# Nanobody variants against an Actinomycetes YlxR domain-containing protein

Target sequence: MSADGVDSTLVTRTCIGCRSRDAVTALVRLVAVPGETTTVVTPDPRRSMPGRGAHLHPDPRCLELARRRKAFGRALRLEGPLDLTPLDAVADRTMHQ

Starting nanobody (VHH): QLQLVESGGGLVQPGGSLRLSCEASGFDVIYFGMAWYRQAPGKQRELVAFIYIGGDTKYADSVKGRFTISRDNAKNTVYLQMNSLRPEDTAIYYCAKKGGPGNPNEVDYWGKGTPVTVSS

In silico complex, binder last:
């Protein structure tokens, strides 16, 4: 490991919830997927889905911050209503606490 | 409730193989960093293998090429395939769920451990 504060072999991204940078390997990627009536914000934990991604710590605090700040639309460059239901599984607080 | 249950340990001869399993409940393993640690008698617990969100892996130098960490999302289980076992691999092996933002080295939850003994 080099002396810097970030492993030089790791890509970093900003968590859209807490706005801190972290290794991409500590974040869950989120992508927009067209649904029947709304755009669905979908977890992409293997980082294999096409399109613009946003990144989020799998932590209920970060999920709540992103919801309050309405960060998903801005980060994914989406307008209109979003279905955030799939994100409930990413950081289910009752299962982690 | 959150649980990690390890299995698959036992007594094995040098050169043999074991596959350890860690079944998780209360969370989905795909969304977190997961790790195997081990603790030999009289020694500090040490990281053996780590699997990051996204599937990248990291290993202690002493096990590279012999051990493989993996996970099966359908079974919510993390594995450690241990090949070419040596007496110095003798330890209690622990599954671990890694912590939240900004501290990838913190362990949120430890499993109970599964003992592995490698001897003639």
């Amino acid at each position: 490991m080099s002396a810097d504060g970030v492993d030089s072999t790791l890509v970093t991204r900003t968590c859209i919830g807490c706005r801190s940078r972290d290794a991409v390997t500590a974040l869950v990627r989120l992508v927009a997927v067209p649904g029947e009536t709304t755009t669905v914000v979908t977890p992409d934990p293997r980082r294999s889905m096409p399109g613009r991604g946003a990144h989020l710590h799998p932590d209920p605090r970060c999920l709540e911050l992103a919801r309050r700040r309405k960060a998903f639309g801005r980060a994914l460059r989406l307008e209109g209503p979003l279905d955030l239901t799939p994100l409930d599984a990413v950081a289910d607080r009752t299962m982690h606490q | 409730q959150l649980q990690l249950v390890e299995s698959g340990g036992g007594l094995v001869q040098p050169g043999g193989s074991l596959r350890l399993s860690c079944e998780a409940s209360g969370f989905d393993v795909i969304y977190f960093g997961m790790a195997w640690y081990r603790q030999a008698p009289g020694k500090q617990r040490e990281l053996v293998a780590f699997i990051y969100i996204g599937g990248d892996t990291k290993y202690a130098d002493s096990v590279k090429g012999r051990f493989t960490i993996s996970r099966d999302n359908a079974k919510n289980t993390v594995y450690l395939q241990m090949n070419s076992l040596r007496p110095e691999d003798t330890a209690i092996y622990y599954c671990a769920k890694k912590g939240g933002p900004g501290n990838p080295n913190e362990v949120d939850y430890w499993g109970k451990g599964t003992p592995v003994t490698v001897s003639s």

The site on the YlxR domain-containing protein included T25 to V28, P43 to R47, H57 to D59, and the stretch from A89 onward. The nanobody's CDR1 lay against target P45, A89 and V90, CDR2 against target T25 and R47, and CDR3 beside target H57 and D59. Numbering is sequential along each chain, with no antibody scheme.

All structures and binding effects were computed, not measured. Each mutant was made from, and compared with, the best design so far, called the incumbent. Edited residues always belong to the nanobody.

## CDR2 and CDR3 around target T25

I53->M/G100->Y replaced an isoleucine that nestled against target A26, L27, V28 and P58 and hydrogen-bonded through its backbone to target T25 and R47. G100 only grazed target D59. Predicted affinity decreased, and the mutant could not be placed reliably. Flexible methionine may have fitted this nonpolar patch less well, or tyrosine may have crowded CDR3.

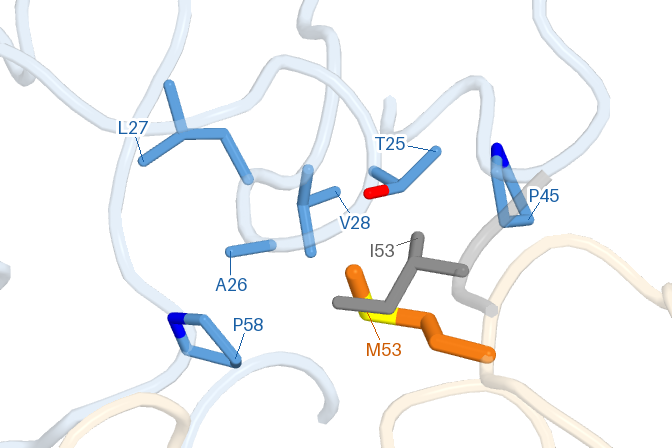
I53->M among target T25, A26, L27, V28 and P58, with the old side chain gray, the new one orange and target residues blue. Dashes in these pictures mark polar contacts in a single prediction; the text follows the consensus of the predictions, so the two can differ.

In Y52->L/Y109->T, the first tyrosine had rested on target T25 and the second had brushed target H96. The pair lowered predicted affinity, leaving no dependable binding geometry. Leucine perhaps could not replace the broad ring at 52, although neither edit was tested alone.

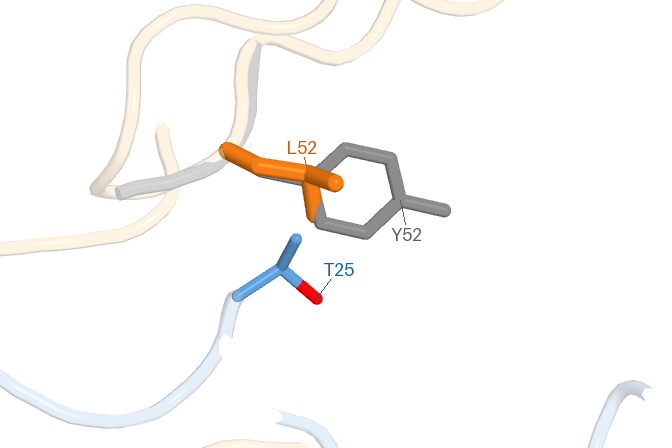
Y52->L beside target T25, with the mutant laid onto the earlier design's pose.

D56->E/G102->P altered an aspartate that formed a salt bridge with target R47 and a glycine with no steady partner. Predicted affinity rose sharply, and this mutant became the incumbent. E56 kept the salt bridge, hydrogen-bonded to target S8, and lay against target S8 and T25. P102 just reached target R61, to which the nanobody's P101 gained a backbone hydrogen bond. Glutamate's extra methylene plausibly supplied reach while proline stiffened CDR3, but their contributions could not be separated.

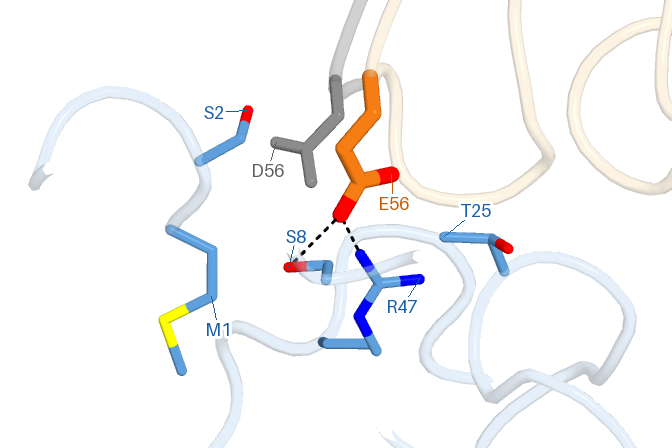
D56->E with target M1, S2, S8, T25 and R47.

## CDR1 and CDR2 around target P45 and R47

Y31->L/Y52->S changed two aromatic residues: Y31 lay across target V28, P43, P45, A89 and V90, while Y52 now touched target T9 and T25. A large decrease in predicted affinity followed, and the pose was uncertain. Tyrosine rings stack well on prolines, so leucine may have covered that patch poorly, while serine offered little surface at 52.

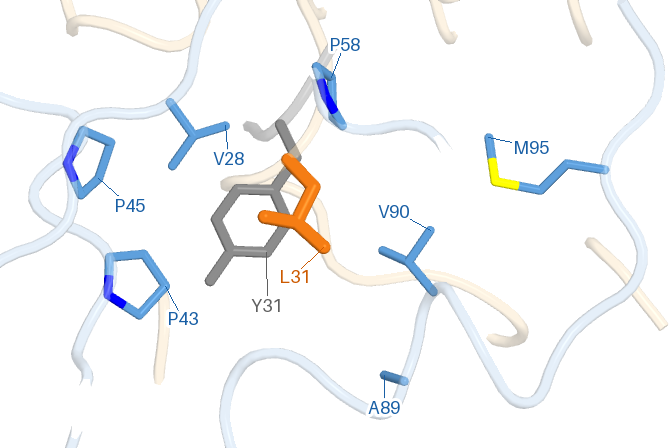
Y31->L facing target V28, P43, P45, A89 and V90.

Before I30->E/E56->D, I30 leaned on target P45 and R46, and E56 engaged target S8, T25 and R47. Predicted affinity fell steeply. E30 kept only target P45, forming no salt bridge with the neighbouring arginine, and D56 barely reached target T25. The nanobody's I53 picked up target P45, but the contacts lost at 30 and 56 probably outweighed that.

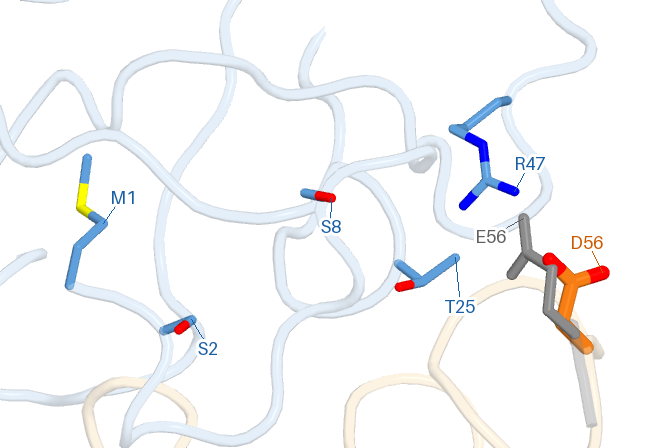
E56->D near target S8, T25 and R47.

Y31->N/Y52->H exchanged the ring covering target P43 and P45 for an amide, and the ring on target T9 and T25 for an imidazole. Predicted affinity was much lower, with no trustworthy pose. Both replacements were smaller and more polar, which likely weakened packing even though histidine is aromatic.

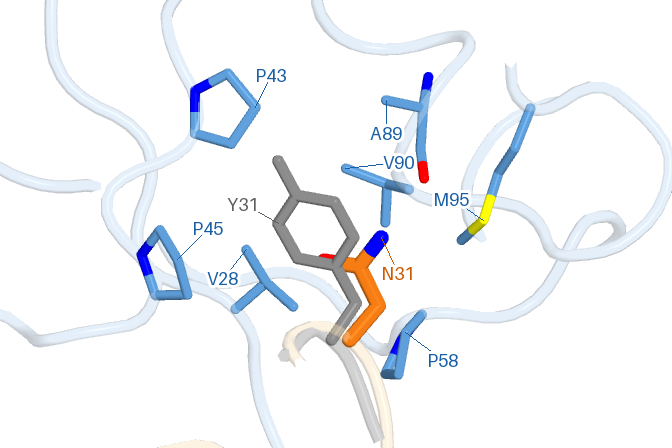
Y31->N overlaid on the earlier design's pose, near target V28, P43, P45, A89 and V90.

D28->T/E56->D removed a charge that skimmed target A89 and shortened the acid contacting target S8, T25 and R47. The result was a large drop in predicted affinity. No reliable complex emerged, so lost reach at 56 was a plausible cause but could not be checked against contacts.

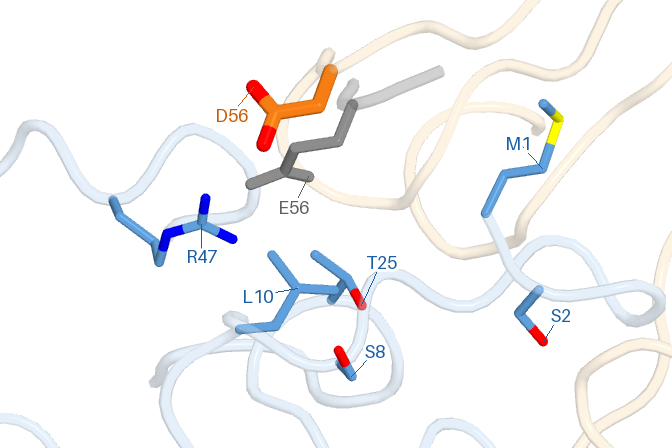
E56->D alongside target S8, L10, T25 and R47.

G26->R/Y52->Q replaced a glycine lightly touching target D92, together with the tyrosine on target T9 and T25. Predicted affinity decreased greatly. The pose was too uncertain to support any pairing of arginine with target D92. Glutamine may have been a poor substitute for a flat ring, and arginine may have disturbed CDR1.

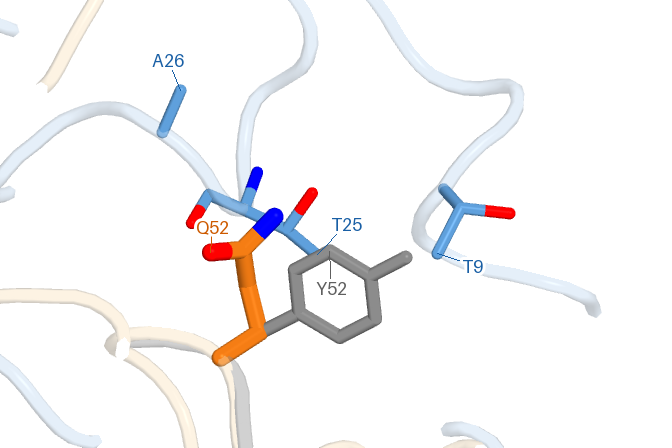
Y52->Q superimposed on the earlier design's pose, with target T9, T25 and A26.

## Loop edges and the CDR2 contact patch

G26->A/D108->G added a methyl group near target D92 and removed a CDR3 side chain with no consistent target contact. This strongly reduced predicted affinity and left the binding mode unresolved. The old contacts did not explain it. Swapping glycines in or out alters backbone freedom, so loop shape may have changed.

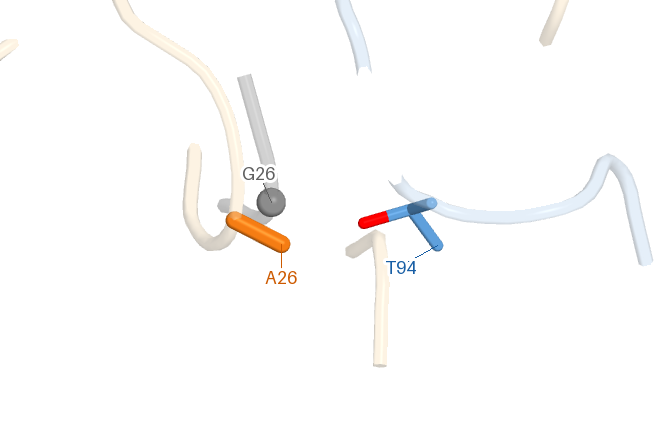
G26->A next to target T94.

Y52->G/I53->W removed the ring on target T9 and T25 and enlarged the residue seated against target A26, L27, V28 and P58. Predicted affinity dropped far below the incumbent's, without a credible pose. Tryptophan may have been too bulky for that seat, and glycine could supply no side-chain packing next door.

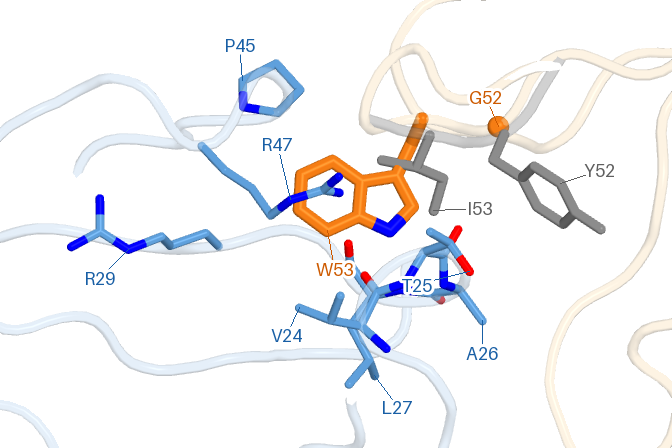
Y52->G/I53->W laid onto the earlier design's pose, near target T25, A26, L27, P45 and R47.

I30->D/P102->D put acids in place of the isoleucine on target P45 and R46 and the proline grazing target R61. The decrease in predicted affinity was large, and the nanobody had no well-defined placement. Nearby arginines apparently did not compensate for losing nonpolar surface, loop rigidity or both.

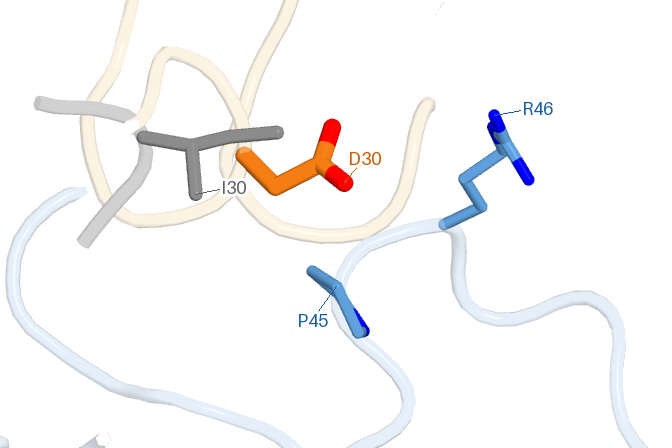
I30->D beside target P45 and R46.

## CDR3 around target H57 and D59

D28->I/P101->Y changed the aspartate at the edge of target A89 and a proline that rested on target H57 and D59, with a backbone hydrogen bond to target R61. Predicted affinity increased, and both edits passed into the new incumbent. Y101 kept those contacts and added target C18 and C62, while the nanobody's P104 settled on target A26. I28 still only grazed target A89, so the larger ring at 101 was the likelier contributor, though it was not isolated.

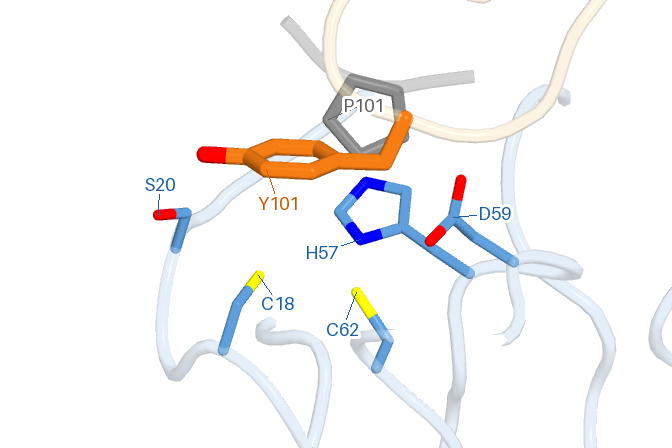
P101->Y among target C18, S20, H57, D59 and C62.

In G100->A/P104->S, the glycine had made glancing contact with target H57, P58 and D59, and the proline had sat on target A26. Predicted affinity went down. A100 pressed against target P58 and D59, whereas S104 had no stable partner. The added methyl may have shifted the loop unfavorably despite making closer contact.

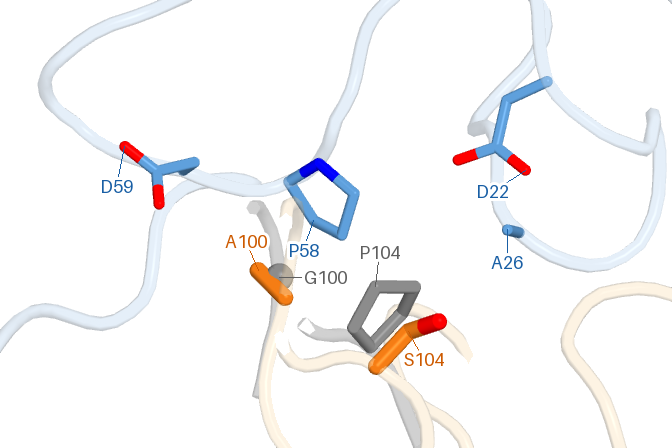
G100->A/P104->S with target D22, A26, P58 and D59.

I28->D/P104->S restored aspartate where isoleucine had brushed target A89, and again replaced the proline on target A26. A large increase in predicted affinity made this the incumbent. D28 remained marginal and S104 had no steady contact, so local packing did not explain the gain.

Elsewhere, the nanobody's I30 regained target R46, its Y52 regained target T9, and its P102 reached target C18. Its Y101 lost target C18, H57 and the hydrogen bond to target R61. The loops may have resettled together. Because the previous mutant also carried S104, the gap between the two lay in positions 28 and 100.

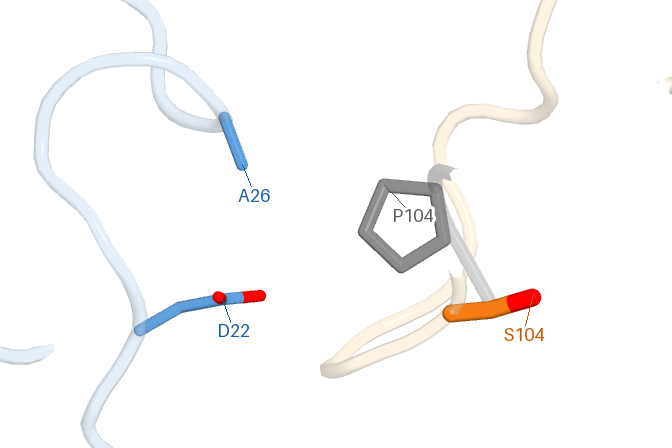
P104->S near target D22 and A26.

## Backbone contacts in CDR2 and CDR3

G54->E/E56->D altered a glycine whose backbone hydrogen-bonded to that of target P45, plus the glutamate spanning target S8, T25 and R47. Predicted affinity declined sharply. E54 lay against target T25 and R47, while D56 scarcely touched target T25. The nanobody's I53 gained target P45 but lost both backbone hydrogen bonds, and its Y52 lost target T9. A side chain at 54 may have displaced the turn, compounding the shorter reach at 56.

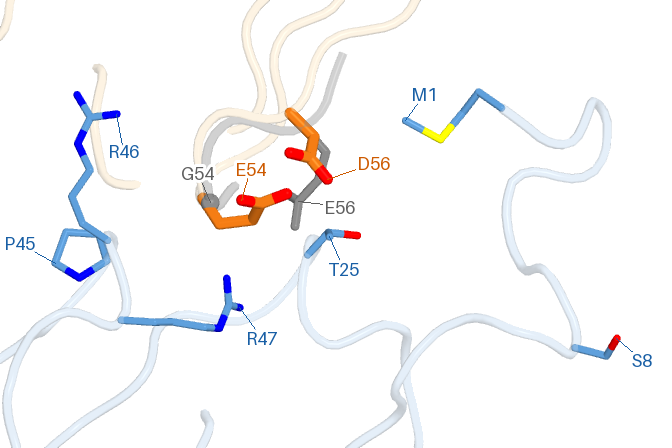
G54->E/E56->D amid target S8, T25, P45, R46 and R47.

I53->S/N103->W replaced the isoleucine on target A26, L27, V28 and P58, and an asparagine that hydrogen-bonded to the backbone of target R21 and, through its own backbone, to target D22. Predicted affinity was greatly reduced, and no pose could be trusted. Serine probably left the nonpolar patch underfilled, and tryptophan may not have fitted asparagine's polar niche.

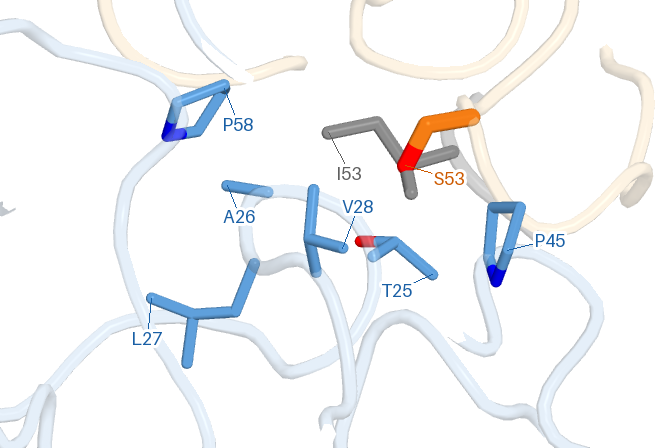
I53->S placed on the earlier design's pose, with target T25, A26, L27, V28 and P58.

## The whole interface

The best design came from the I28->D/P104->S mutant. It differed from the start by D56->E/P101->Y/G102->P/P104->S, with much higher predicted affinity and a confidently modelled interface.

Final nanobody: QLQLVESGGGLVQPGGSLRLSCEASGFDVIYFGMAWYRQAPGKQRELVAFIYIGGETKYADSVKGRFTISRDNAKNTVYLQMNSLRPEDTAIYYCAKKGGYPNSNEVDYWGKGTPVTVSS

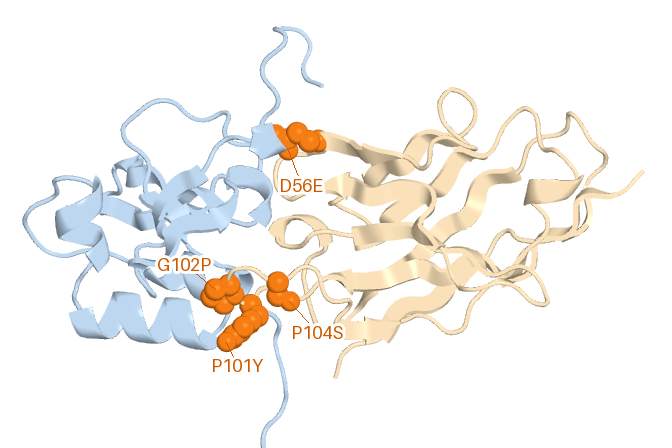
The final complex, with the target pale blue, the nanobody pale orange and side chains that differ from the start shown as orange spheres.

The predictions favored a nonpolar centre on the binder: tyrosine at 31 over target P43 and P45, isoleucine at 53 against target A26 to V28, and I30 and Y52 alongside. Around it they favored glycine at 54, an acid at 56 long enough to reach both target S8 and R47, and a CDR3 combining Y101, P102, N103 and S104, with P102 against target C18, H57 and C62. The binder's F27, F32 and K97 also met target D92, the lysine through a salt bridge, but were never varied.

The predictions disfavored mutants with smaller residues at 31 or 52, acids at 30, a return to aspartate at 56, or replacements for I53 or the glycines at 26, 54 and 100. Even the binder's D108, close to the like charge of target D92, was not shown to be dispensable. Since every mutant carried two edits, these preferences are firmer for combinations than for single residues.